# Designing a minibinder against an acyl carrier protein

The target was the acyl carrier protein from Actinomycetes.

Target sequence: MTTVNQTAPSPAADAPAEASVSAPADAQAVLAEISGMLRTMLDEYGLDDIEVTMETRFTEDLELESIDLVTLAGSLEARYGRQVNFAEFVADLELDEIIDLTVGQLVEYVVRCLRAARER

Starting binder sequence: SNYLEEKLLKALRVLKDKGLDEELAYLIFKQYMKVLAGEVSEELKEEVEEIRDEVEDKEIREFLEELIDLIEEILEEQNN

Predicted starting complex, target first:
Amino acid sequence: MTTVNQTAPSPAADAPAEASVSAPADAQAVLAEISGMLRTMLDEYGLDDIEVTMETRFTEDLELESIDLVTLAGSLEARYGRQVNFAEFVADLELDEIIDLTVGQLVEYVVRCLRAARER
Amino acid sequence: SNYLEEKLLKALRVLKDKGLDEELAYLIFKQYMKVLAGEVSEELKEEVEEIRDEVEDKEIREFLEELIDLIEEILEEQNN
């Protein structure tokens, strides 16, 4: 299986097309980018054979802890800038929702933020 | 800021290293995220104070005290 770091091919992005600020507002593309961030973190732990999907849970499936979510927040801000605010996303969740958070929930949040930024 | 985030990371590391309640680690993480999101209120301050009062570890208490101080500063600015 090809690793999730395949976002680079950006085939449609060419000329990536769009200026960097037009990051794709497409769930599949965002999943690929977030999966790449996660694999970078997991590679540091030696866990590079775990599949990441929309149903993957950060804690239960990837064994990430709250400290790792701080790292993820930084990666999201670096990639998406002010269009995405991980603190706002988490602040709206109950504690058990944070513990049970899935990659898909984050992907959907990021997509909403990117679409909102387009309409401005 | 970087300073307060570094203290958070130290506190979360302490919880991890001691095998302490992972739920507590997520709770502390959530309180910090609320502050970063600007969701600051007297209720949030009271919640963080309750956590601090039940935690014995010095590093974790120091982080929580710094967070309480930040919350108080924000609340004072809202009242001016």

All structures and binding effects described here were inferred by computation, not observed in experiments.

## The face opposite the target's E65, L95 and A87

The first variant combined K16R, E22P and L27K, and in silico its affinity was on par with the reference, the best design so far. In the binder's helix 1, R16 still lay against the target's E65 but lacked the salt bridge that lysine had made. In helix 2, P22 withdrew a negative charge from beside E65, while K27 took over leucine's contact with the target's L95. A lost attraction and a relieved repulsion may have cancelled. The starting design remained the reference.

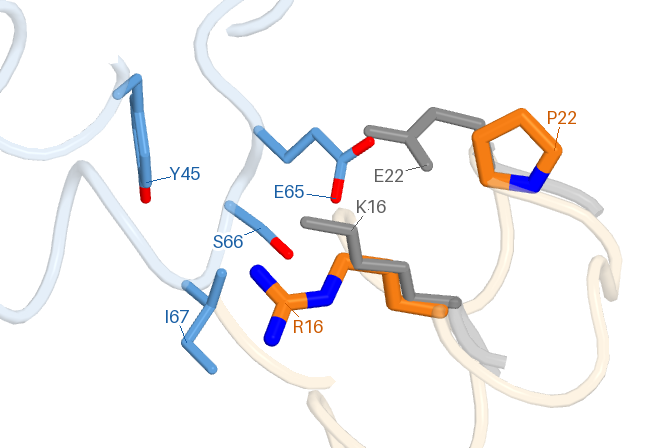
K16R and E22P near target residues E65, S66 and I67, with old side chains gray, new ones orange and target residues blue. Each close-up shows one of several predicted models, with close polar atoms joined by dashes; the text follows the consensus of the predictions, so the two can differ.

According to the prediction, a variant with A25E, K30R and A37D, all in helix 2, bound far worse than the reference. Alanine 25 had only grazed the target's S66, whereas glutamate hydrogen-bonded to it but brought a like charge near E65. R30 preserved lysine's contacts with the target's L93 backbone and I98. D37 added the target's A91 to alanine's partners, A87 and E88. The cost of enclosing new acids against an acidic target plausibly outweighed the hydrogen bonds.

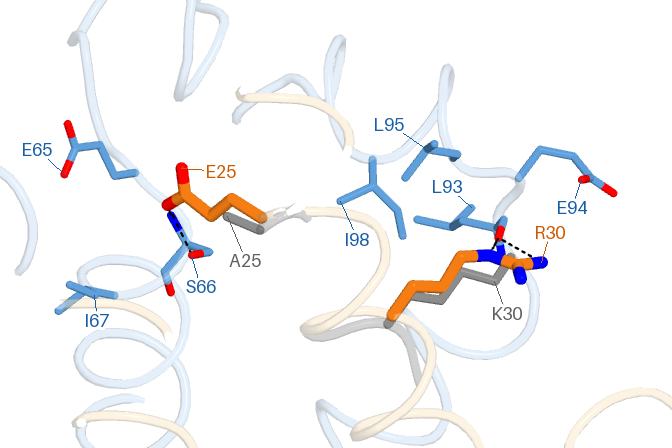
K30R and A25E with target residues E65, S66, L93 and I98.

For L27I, K30L and A37P together, the model expected binding to fall sharply. The original residues had met the target's L95, I98 and A87, respectively, but the variant could not be placed reliably. Leucine cannot make lysine's side-chain hydrogen bond, and proline can distort a helix, although neither explanation was tested separately.

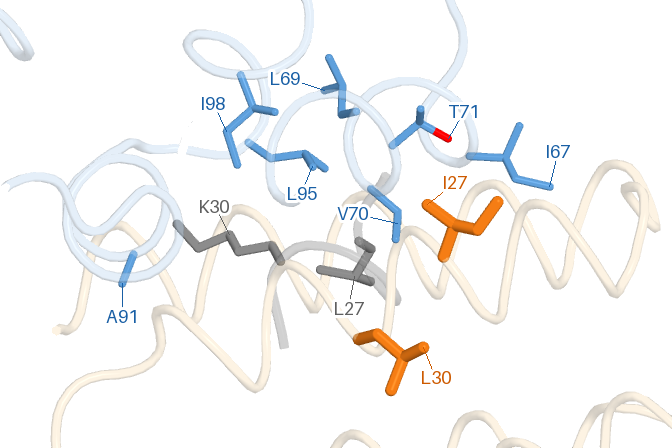
K30L and L27I, overlaid on the earlier design's pose, with target residues A91, L95 and I98.

## Packing around the target's I67, V70 and A87

Computationally, the binder carrying L12F and E23A bound less well than the reference. F12 touched the target's S66 and I67, as leucine had, while A23 no longer reached the target's L95. The binder's Y26 also lost contact with E65, and its F29 with S66. The larger ring may have displaced its neighbors, or the shortened residue 23 may have removed useful support.

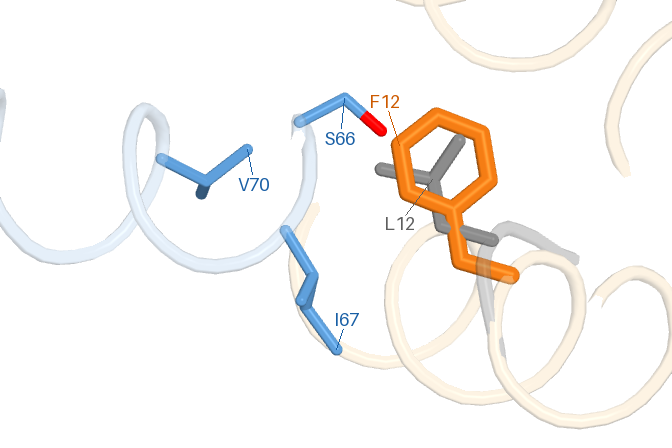
L12F beside target residues S66, I67 and V70.

In silico, the M33I variant's affinity declined steeply relative to the reference. Methionine, in helix 2, had rested on the target's A87 and V90. Isoleucine kept both and added A91, but the binder's F29 came away from V90 and its K34 from A91. This lone edit suggested that hydrophobicity was insufficient here: flexible methionine probably fitted where a side chain branched near the backbone could not.

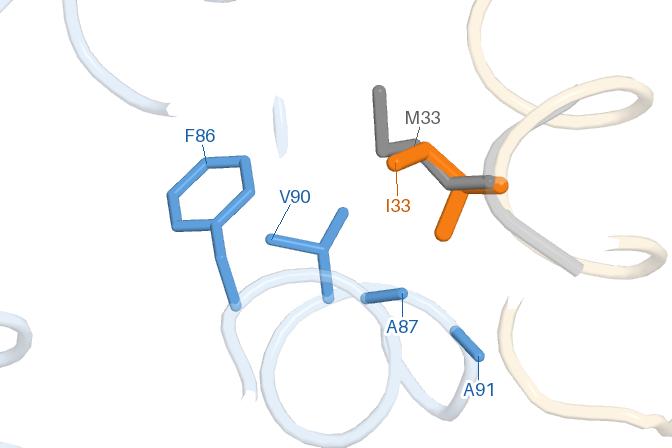
M33I among target residues F86, A87, V90 and A91.

According to the prediction, the L9I variant bound much like the reference, which was retained. Both side chains covered the target's I67 and V70 from helix 1. The same kind of branching that was costly at position 33 was thus tolerated on this hydrophobic patch.

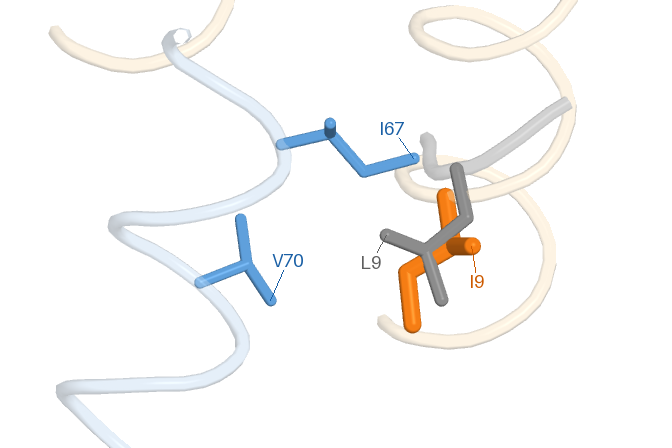
L9I against target residues I67 and V70.

For L12W with A37V, the model expected a large drop in binding. Leucine 12 had fitted against the target's S66 and I67, and alanine 37 against A87 and E88. With both enlarged, no dependable binding arrangement emerged. Crowding at either site was a reasonable, unproven explanation.

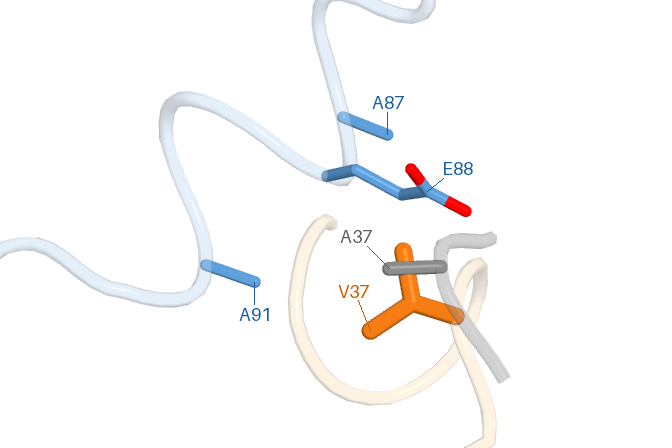
A37V beside target residues A87, E88 and A91.

Computationally, the binder carrying E5L compared favorably with the reference, and it became the new one. Glutamate, early in helix 1, had lain against the target's V70, whereas leucine only brushed V70 and E77. Elsewhere, the binder's L8 gained contact with V70 and its F29 with I98, while its Y26 lost contact with E65 and a hydrogen bond to the L64 backbone. The benefit probably came from removing a charge beside a nonpolar patch and letting nearby residues settle.

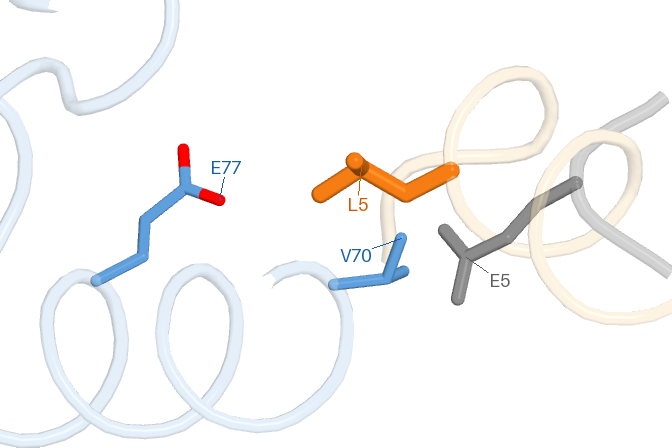
E5L near target residues V70 and E77.

In silico, a variant with L9M, L12I and E22W fell far below the reference in affinity, and its position on the target was uncertain. The edits altered both leucines covering the target's I67 and removed a glutamate that, in this reference, hydrogen-bonded to the target's S66 and its backbone. Tryptophan may have been too bulky there, but the contacts could not identify a cause.

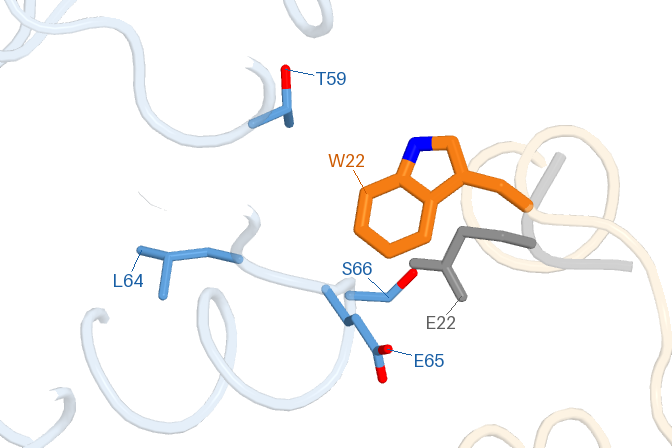
E22W with target residues T59, L64, E65 and S66.

## Positions facing the target's A87 and S66

According to the prediction, the variant with K34E and A37M bound much more weakly than the reference. E34 stayed against the target's A91, and M37 extended alanine's contacts with A87 and E88 to include A91. The binder's F29 and K30 also gained the target's F86 and E94, respectively. These additions did not explain the decline. Crowding at position 37, or a charge reversal near an acidic surface, might have done so.

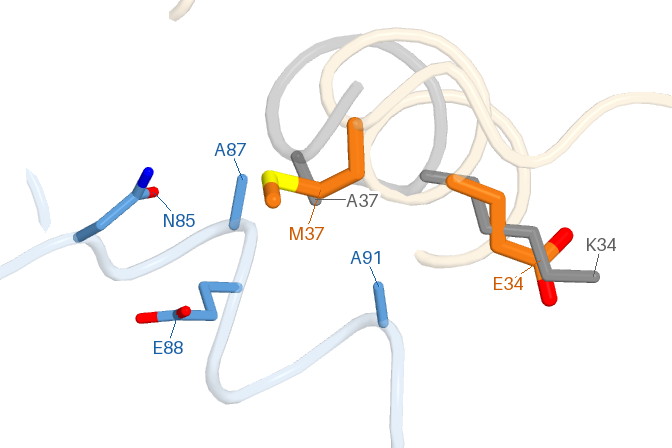
A37M and K34E near target residues A87, E88 and A91.

For A25F, the model expected binding to fall substantially. Like alanine, phenylalanine hardly touched the target's S66, but the whole binder shifted. Its L8 left V70 and its L12 left S66, while its E39 approached the like charge of the target's E88. A new hydrogen bond from the binder's A37 backbone to N85 evidently did not compensate. Position 25 appeared to have no room for a ring.

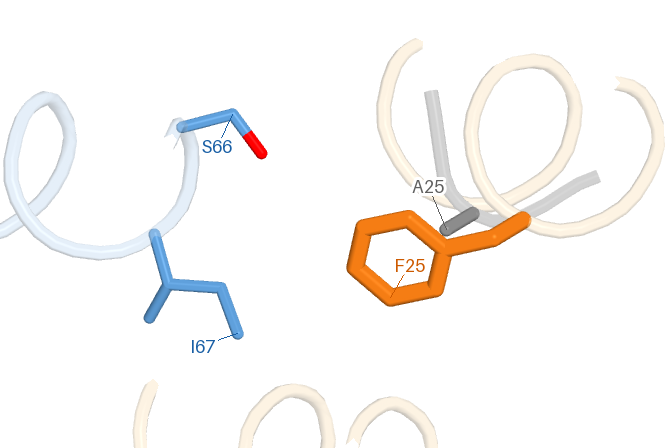
A25F near target residues S66 and I67, with the old binder overlaid on the new pose.

Computationally, the binder carrying K16R, E22L and L27A compared very poorly with the reference. R16 lost the salt bridge to the target's E65, and L22 gave up the hydrogen bonds to S66, barely reaching T59. A27, like the leucine in this reference, only skimmed the target's L95. Because K16R had been tolerated alongside E22P and L27K, the loss of the salt bridge seemed an incomplete explanation.

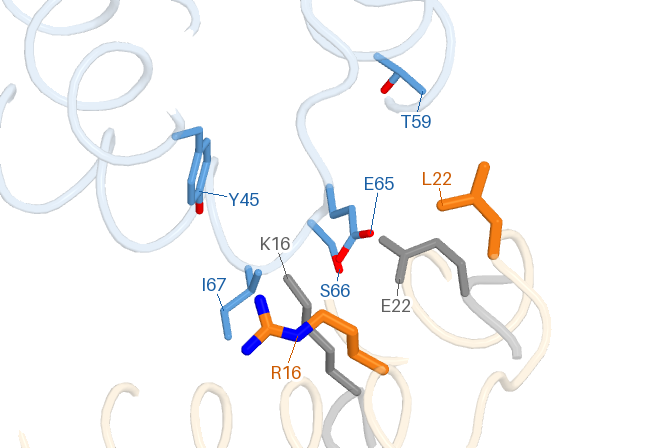
E22L and K16R with target residues T59, E65, S66 and I67.

## The middle of helix 2 and its flanks

In silico, the variant with L5I and Y26F improved on the reference's affinity, and both edits were carried forward. I5 remained a marginal neighbor of the target's V70. F26 kept tyrosine's contacts with the target's S66, I98 and I99 and added T59 and L69, while the binder's K30 gained E94. Tyrosine had already lost its hydrogen bonds to the target, so removing the hydroxyl may have suited this largely nonpolar site. The contribution of each edit was not separated.

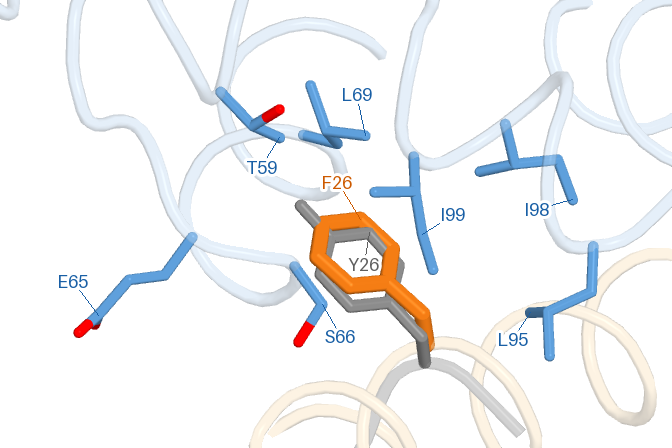
Y26F among target residues T59, S66, L69, I98 and I99.

According to the prediction, L27K alone left binding about the same, and the reference was kept. Lysine lay against the target's L95 as leucine had. Its hydrocarbon stem could probably supply this contact while its charged tip stayed in water.

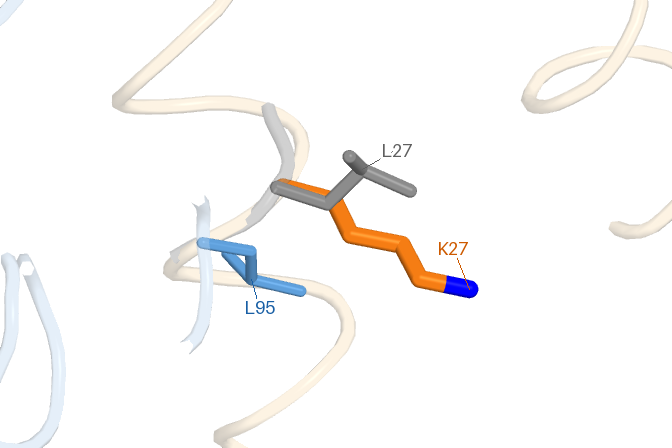
L27K beside target residue L95.

For K30V with K34Y, the model expected binding to weaken greatly. V30 kept the target's I98 but no longer reached E94, and Y34 simply replaced lysine against A91. The binder's L36 gained A87, but its L27 lost L95 and its F29 lost I98. Removing two positive charges opposite an acidic loop, and shortening residue 30, could both have mattered.

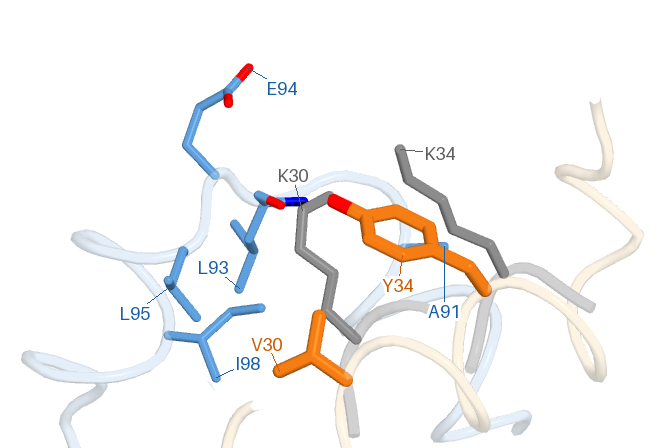
K30V and K34Y with target residues A91, E94, L95 and I98.

Computationally, the binder carrying L15I, A25G and F29L bound better than the reference and replaced it. Position 15 made no lasting target contact before or after, and G25, like alanine, scarcely met the target's S66. L29 retained S66 and V70 but gave up phenylalanine's contacts with L69, V90 and I98, while the binder's M33 gained F86. Smaller residues may have let helix 2 seat more comfortably, although no edit could be credited individually.

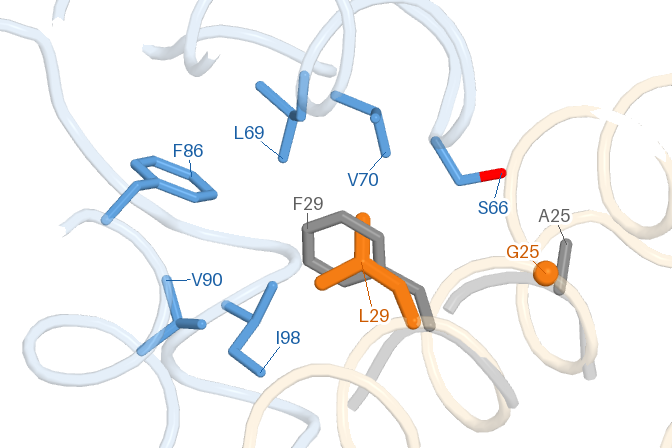
F29L and A25G near target residues S66, L69, V70 and V90.

In silico, the variant with E22H and K34D matched the reference in affinity and was not adopted. H22 stayed against the target's E65, shedding both the charge repulsion and the hydrogen bonds to S66. D34 made only slight contact with A91. The binder's K16 traded its E65 salt bridge for a hydrogen bond to the target's Y45, and its K30 lost E94. Gains and losses apparently balanced, so neither E22 nor K34 seemed indispensable.

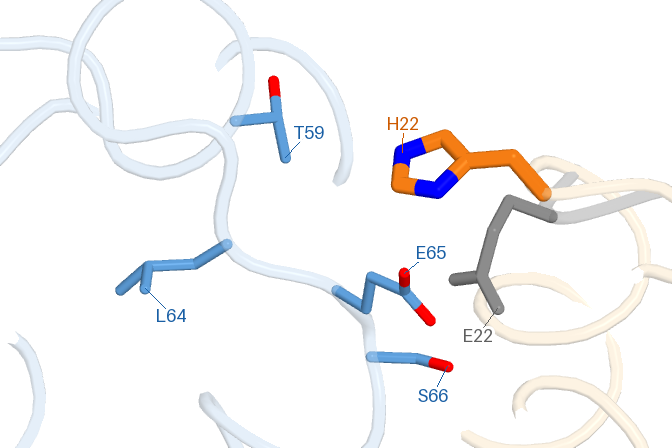
E22H with target residues T59, L64, E65 and S66.

## The interface as a whole

The best design differed from the start by E5I, L15I, A25G, Y26F and F29L. It was predicted to bind far better, with a confidently modelled interface.

Final binder sequence: SNYLIEKLLKALRVIKDKGLDEELGFLILKQYMKVLAGEVSEELKEEVEEIRDEVEDKEIREFLEELIDLIEEILEEQNN

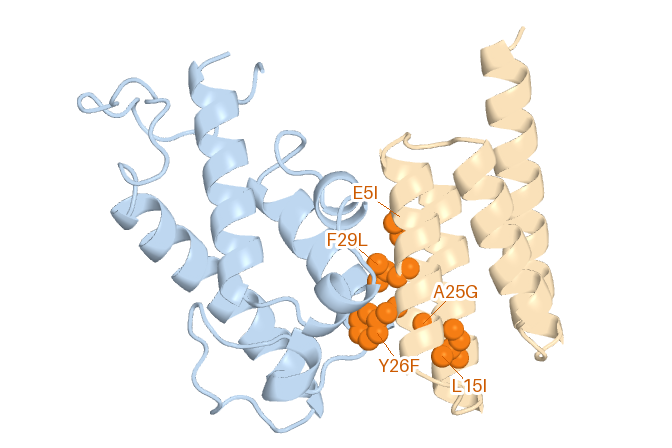
The final complex, with the target pale blue, the binder pale orange and side chains that differ from the start shown as orange spheres.

The predictions favored a closely fitted nonpolar face. In helix 1, binder residues L8, L9 and L12 covered the target's I67 and V70, with isoleucine acceptable at 9 and an aliphatic residue preferable to glutamate at 5. In helix 2, the favored arrangement put phenylalanine at 26 against the target's L69 and I99, leucine at 29 against S66 and V70, and methionine at 33 against F86, A87 and V90. Small residues suited position 25, and probably 37.

Around that face, the best design kept K16 paired with the target's E65 and K30 against E94 and I98, while positions 22, 27 and 34 accepted some variation. The clearest edits to avoid were phenylalanine at 25 and isoleucine at 33. Every variant that replaced L12, K30 or A37 also had weaker predicted binding, though always with accompanying edits. Overall, the predictions favored side chains that fitted the available space over those that merely added contacts.